# A minibinder strand in a fimbrial groove

The target is a fimbrial subunit from Tatumella: MQVITLNVAKKRNRAMTLLMLLLSATASAGDYPITVNFSGEYVTETCEIKINGSGSNEAVTLPRLTTAALSNSGGEGGKTGFTVTLAECPGFTSVNLLFSSAYSPADSATGNLLNQTGNEYSRNVQLRIRKEDNSQIVIDDRNTAQQYRIWFANTPVTHQFYVSYFSDNSGPVTAGKVHAIAGITVDYH

The starting binder has 66 residues: SFEEQLERALEAAHEANRASGSGVRLYPLLLTERLPPNDKDSPEFVKEDEAQARRIRAILRASEAQ

The site is a groove between two target strands, one around E58 to L62 and the other around G176 to D187. The binder lays its own strand, residues 24 to 35, between them, with two helices alongside. All structures and binding outcomes here are computed predictions, and none has been measured. Each round mutates the incumbent, the best design so far.

## The central strand and flanking helices

Q: What is the verdict on L to M at position 29 with S to L at position 63?

A: Unfavourable; predicted binding goes down. In the groove, methionine keeps leucine's contacts with target I51, F82 and I184 and reaches others, including F99. On the second helix, binder L63 cannot make serine's hydrogen bond to target N57. Either mutation could be responsible.

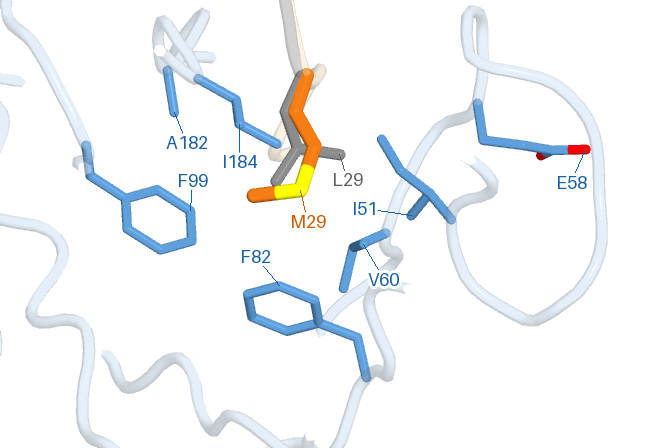
L to M at position 29, with the old side chain gray, the new one orange, and target residues including I51, F82 and I184 blue. Dashes in these pictures mark polar contacts in a single prediction; the description keeps to bonds found in a majority of the models.

Q: How does L to V at position 30 rank against the incumbent?

A: The variant is predicted to bind more strongly and becomes the incumbent. Both residues touch target A59 and form backbone hydrogen bonds with target E58 and V60. Those unchanged contacts don't explain the gain, but valine's preference for strands may help.

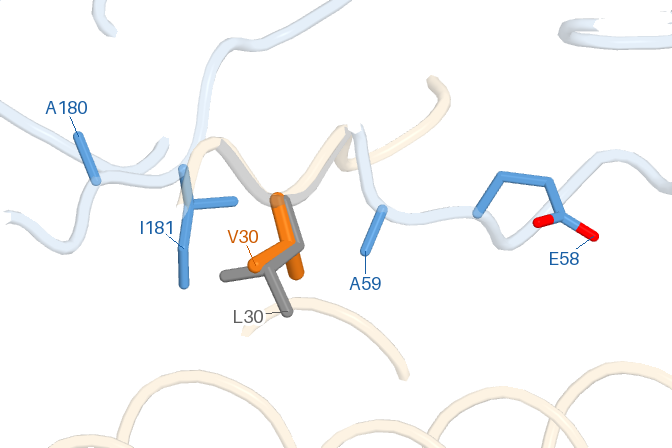
L to V at position 30, near target E58 and A59.

Q: Is binding gained or reduced with Q to R at position 5 and L to N at position 26?

A: Gained, in the prediction, and both carry forward. On the first helix, binder R5 keeps a hydrogen bond to target Q116 and adds others to S104 and the Y103 backbone. Binder N26 hydrogen-bonds to target T185, where leucine only rested. Both offer polar partners to polar groups, so either may contribute.

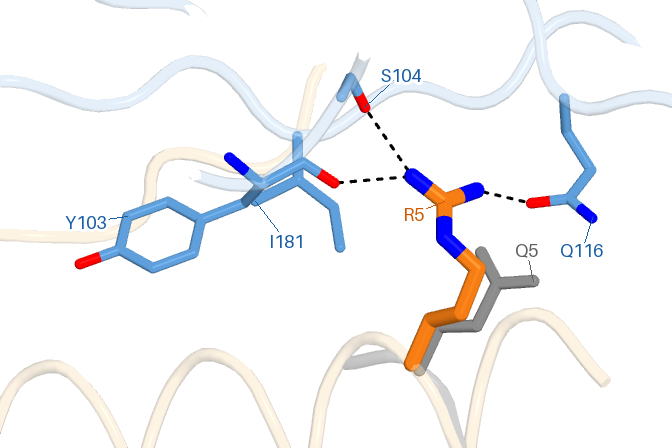
Q to R at position 5, near target Y103, S104 and Q116.

## Along the groove

Q: What verdict does L to W at position 35 earn?

A: Neutral; modelled binding is about flat, so leucine stays. At the strand's end, leucine has no consistent partner in this incumbent. Tryptophan leans on target R64, but binder E33 loses its salt bridge to that arginine, perhaps cancelling any benefit.

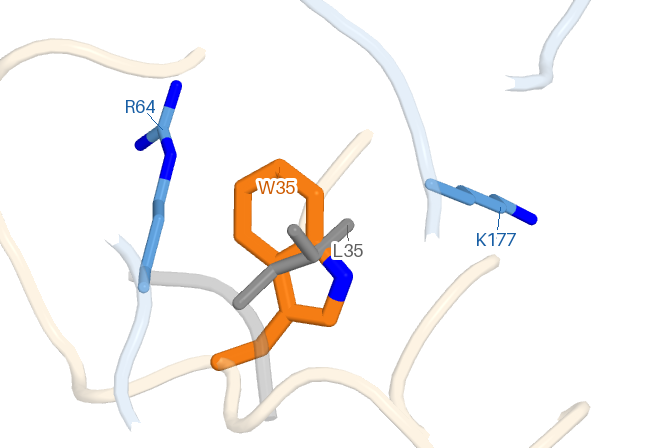
L to W at position 35, near target R64 and K177.

Q: Which binds more strongly, the incumbent or a variant with V to F at position 30 and L to E at position 60?

A: The incumbent, by a wide predicted margin. Phenylalanine keeps valine's contacts, but on the second helix, glutamate gives up most of leucine's packing against target N57, E58 and A59. Repulsion from E58 is plausible, though the bulky ring could also cost something.

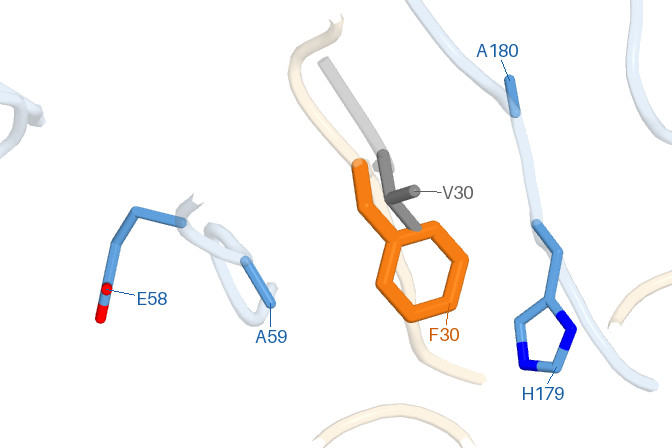
V to F at position 30, near target E58, A59 and H179.

Q: Does binding rise or fall with A to M at position 9 and Y to F at position 27?

A: It is predicted to fall sharply. Binder position 9, on the first helix, still touches target Y103. Binder F27 keeps target I49, S56 and V186 but no longer packs against I184, and binder R5 loses its bond to target S104. The missing hydroxyl or methionine's extra bulk could be the cause.

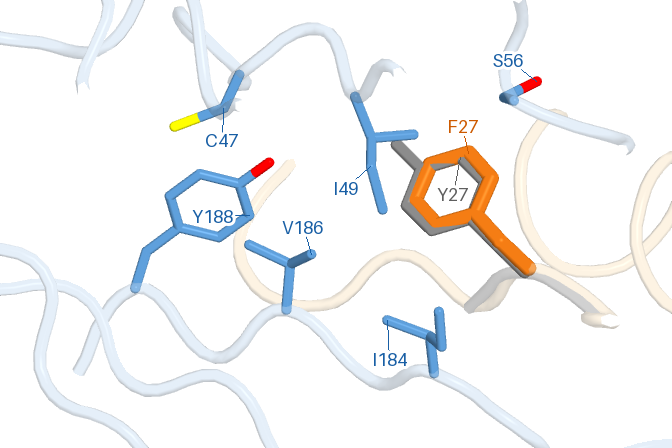
Y to F at position 27, near target I49, S56 and I184.

Q: How would you judge R to N at position 25 with Y to I at position 27?

A: Unfavourable; computed binding drops. Asparagine trades arginine's packing on target T46 and Y188 for new contacts, including hydrogen bonds to Y188 and the C47 backbone. Isoleucine loses tyrosine's packing against target I184 and V186, suggesting that it fills the groove less well, though its effect isn't isolated.

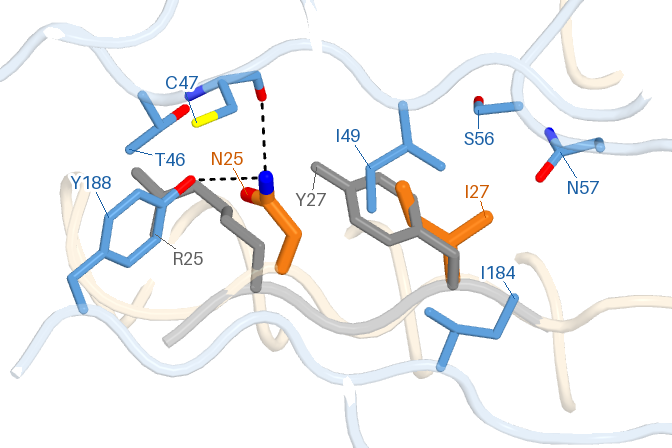
Y to I at position 27 and R to N at position 25, near target T46, I49 and Y188.

Q: Where does P to K at position 28 with L to N at position 29 rank?

A: Far below the incumbent in predicted binding. Proline had rested against target Y103, and leucine among target I51, V60, F82 and I184. The variant cannot be placed reliably, so its contacts are unknown. Burying a polar amide in that greasy pocket would probably be costly.

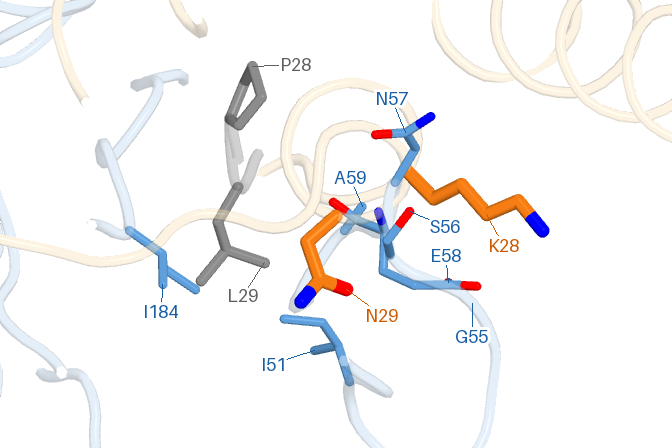
L to N at position 29 and P to K at position 28, overlaid on the earlier pose with target I51, E58 and I184.

Q: Is binding gained or reduced with Y to W at position 27 and L to K at position 29?

A: Greatly reduced, by prediction. The original residues both pack against target I184 and its hydrophobic neighbours, while the variant has no trustworthy bound arrangement. An oversized ring or a buried charge might be to blame.

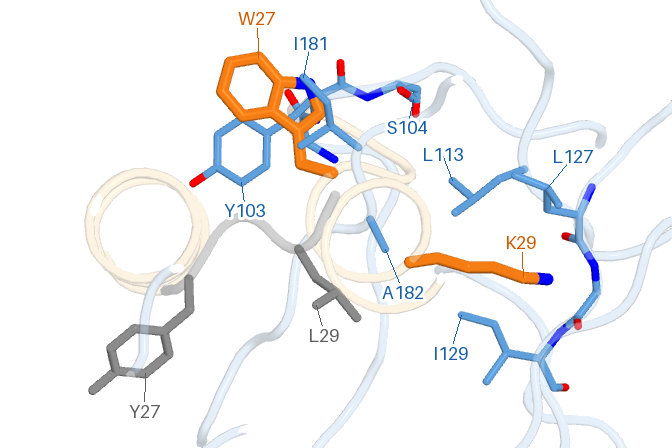
Y to W at position 27 and L to K at position 29, overlaid on the earlier pose with target Y103, L127 and I181.

## The ends of the strand

Q: What is the verdict on S to P at position 22 with F to N at position 45?

A: Favourable; predicted binding goes up, and both join the incumbent. In the loop before the strand, proline meets target V43, where serine had no regular partner. On the second helix, asparagine gives up phenylalanine's packing on target K177 and only grazes R64. Binder P37 and N38 also gain contacts with target A175 and T67, respectively. Neither mutation can take sole credit.

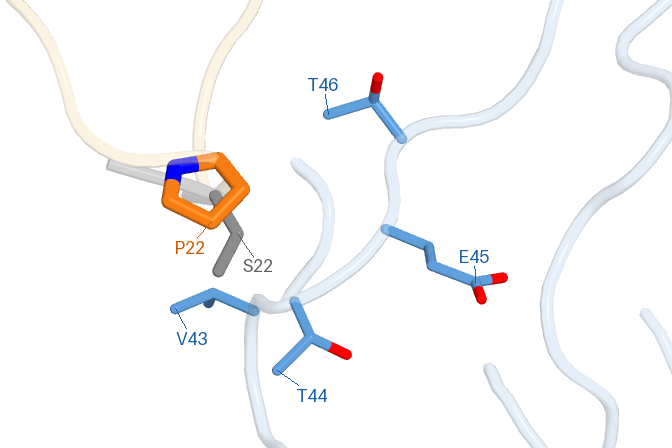
S to P at position 22, near target V43 and T46.

Q: How does R to L at position 25 with E to D at position 33 compare with the incumbent?

A: The incumbent is expected to bind more strongly. Leucine keeps target T46 but swaps Y188 for C47. Aspartate preserves the salt bridge to target R64, yet packs against T61 instead of L62 and R64. Binder Y27 also loses packing. Side-chain reach may matter at either end.

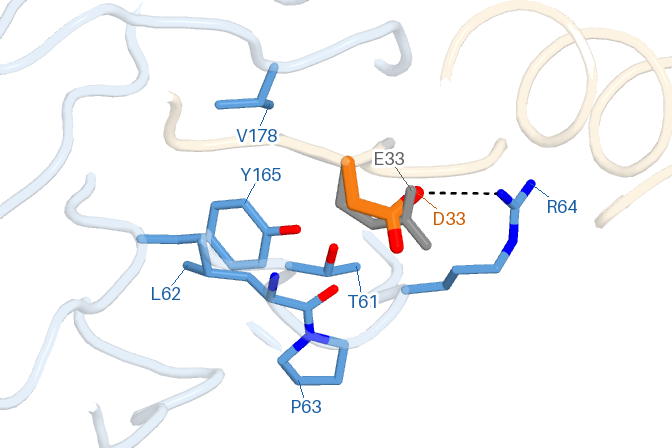
E to D at position 33, near target T61, L62 and R64.

Q: Is binding gained or reduced with R to P at position 25?

A: Reduced, as modelled. Proline retains a backbone bond to target V186 but loses T46. Binder G23 loses its backbone bond to target Y188, and binder Y27 its packing on target I184 and V186. Proline's rigid ring probably distorts this stretch of strand.

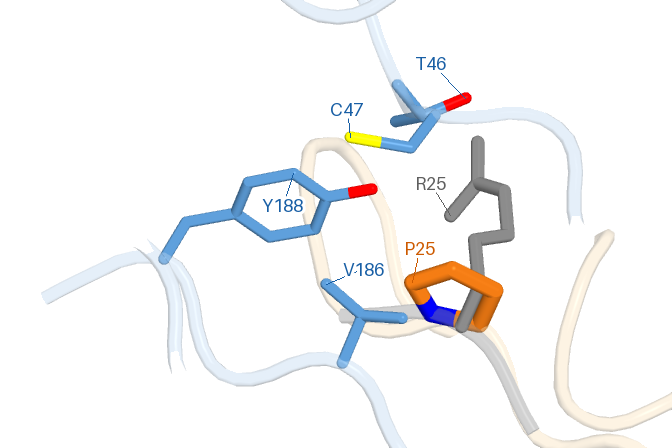
R to P at position 25, near target T46, V186 and Y188.

Q: What verdict would you give P to G at position 22?

A: Neutral; predicted binding hardly moves, and proline stays. Glycine loses target V43 and merely brushes T44, T46 and Y188. The V43 contact therefore seems to contribute little.

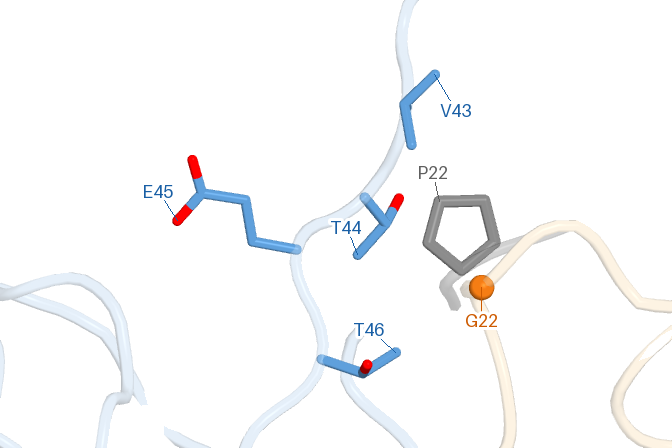
P to G at position 22, near target V43, T44 and T46.

## The hydrophobic pockets

Q: How does L to R at position 29 rank against the incumbent?

A: The incumbent is predicted to bind far more strongly. Arginine still touches target I51 and I184, but leaves V60 and F82 and hydrogen-bonds to N57 and the S56 backbone. Binder V30 also loses its backbone bond to target E58. This single mutation suggests that new polar bonds cannot repay the cost of a charge at a hydrophobic pocket, consistent with the lysine round.

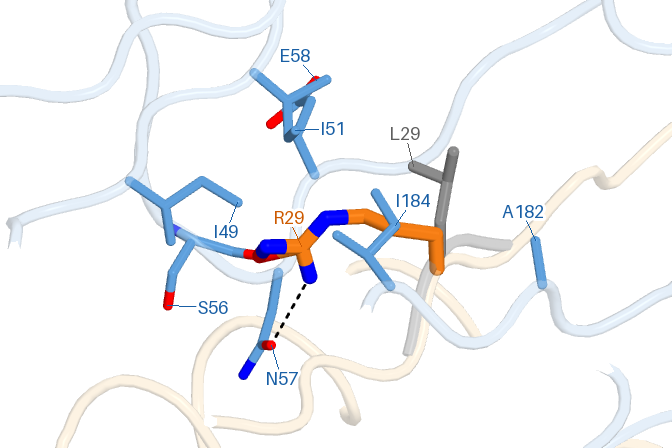
L to R at position 29, near target I51, S56, N57 and I184.

Q: Does binding rise or fall with R to Q at position 25 and L to F at position 31?

A: Neither; computed binding is about unchanged, and the incumbent stays. Glutamine reproduces arginine's contacts, hinting that charge is dispensable there. Phenylalanine keeps target V60, L127 and V163 and reaches others, including F82 and I129. The pocket seems to have room, but the pair gains nothing from the added contacts.

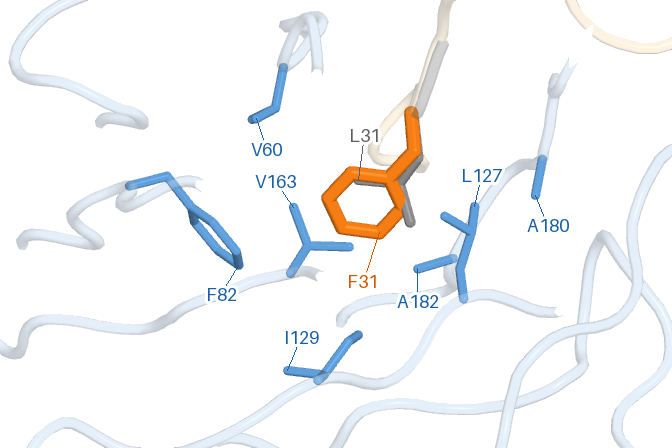
L to F at position 31, near target V60, F82, L127 and V163.

## The helices at the rim

Q: What is the verdict on L to H at position 60?

A: Unfavourable; modelled binding goes down. Histidine still lies against target N57 and E58, and its backbone hydrogen-bonds to N57, but leucine's contact with A59 disappears. A flat, polar ring may cover this patch less well.

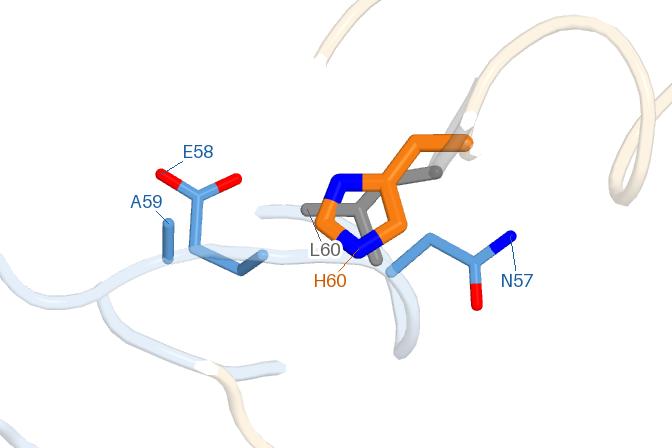
L to H at position 60, near target N57, E58 and A59.

Q: Which binds more strongly, the incumbent or a variant with L to F at position 6 and Q to H at position 52?

A: Neither; the predictions look equivalent, so the incumbent holds. Phenylalanine sits against target I181 just as leucine does. Histidine exchanges glutamine's hydrogen bond to target K177 for packing on H179, possibly an even trade.

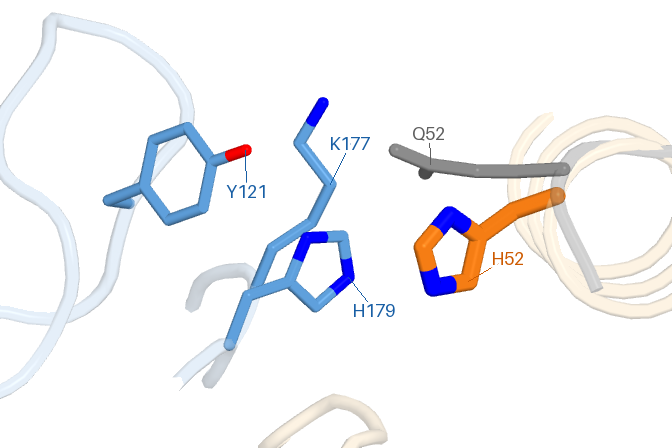
Q to H at position 52, near target Y121, K177 and H179.

Q: Is binding gained or reduced with L to K at position 60?

A: Heavily reduced, in the prediction. Lysine hydrogen-bonds to the backbone of target S56, N57 and E58, but loses leucine's packing on E58 and A59. Glutamate and histidine also lose packing here, which suggests that nonpolar coverage matters more than the sign of a charge.

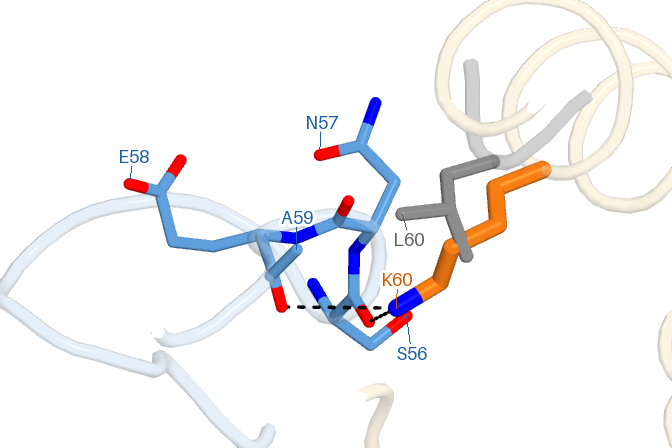
L to K at position 60, near target S56, N57, E58 and A59.

## The whole interface

The best design overall carries Q to R at position 5, S to P at position 22, L to N at position 26, L to V at position 30 and F to N at position 45. It is predicted to bind far better than the start, with a confidently modelled interface.

Its sequence is: SFEERLERALEAAHEANRASGPGVRNYPLVLTERLPPNDKDSPENVKEDEAQARRIRAILRASEAQ

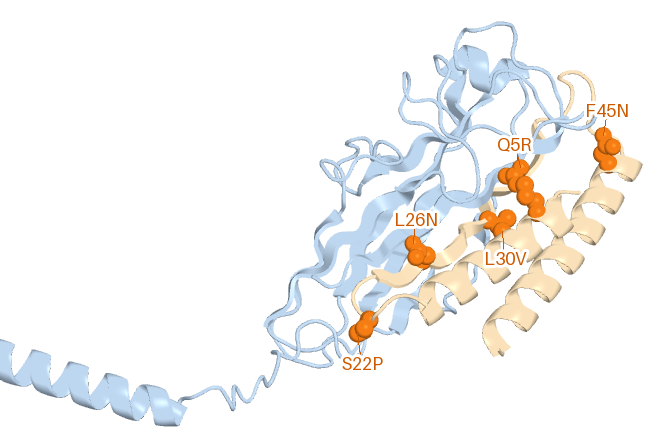
The final complex, with the target pale blue, the binder pale orange and side chains that differ from the start as orange spheres.

## What this target wants

The predictions favor a binder strand that pairs its backbone with both edges of the groove and fills the floor with Y27, L29 and L31. Position 29 appears to need a hydrophobic side chain, with leucine the best tried. Every variant replacing Y27 fares worse, although each carries a second mutation. Position 31 seems able to hold a larger ring, and position 30 prefers valine to leucine.

Toward the strand's ends, the favored designs have a long polar side chain at position 25 and glutamate at 33, paired with target R64. Binder R5 and N26, tested together, supply hydrogen bonds beside the groove. On the second helix, position 60 favors leucine lying across target N57 to A59. Binder positions 6, 22, 35 and 52 look more forgiving.

The predictions argue against charge at position 29, polar or charged replacements at 60, and proline at 25. Extra hydrogen bonds at 29 or 60 do not appear to make up for losing leucine's packing.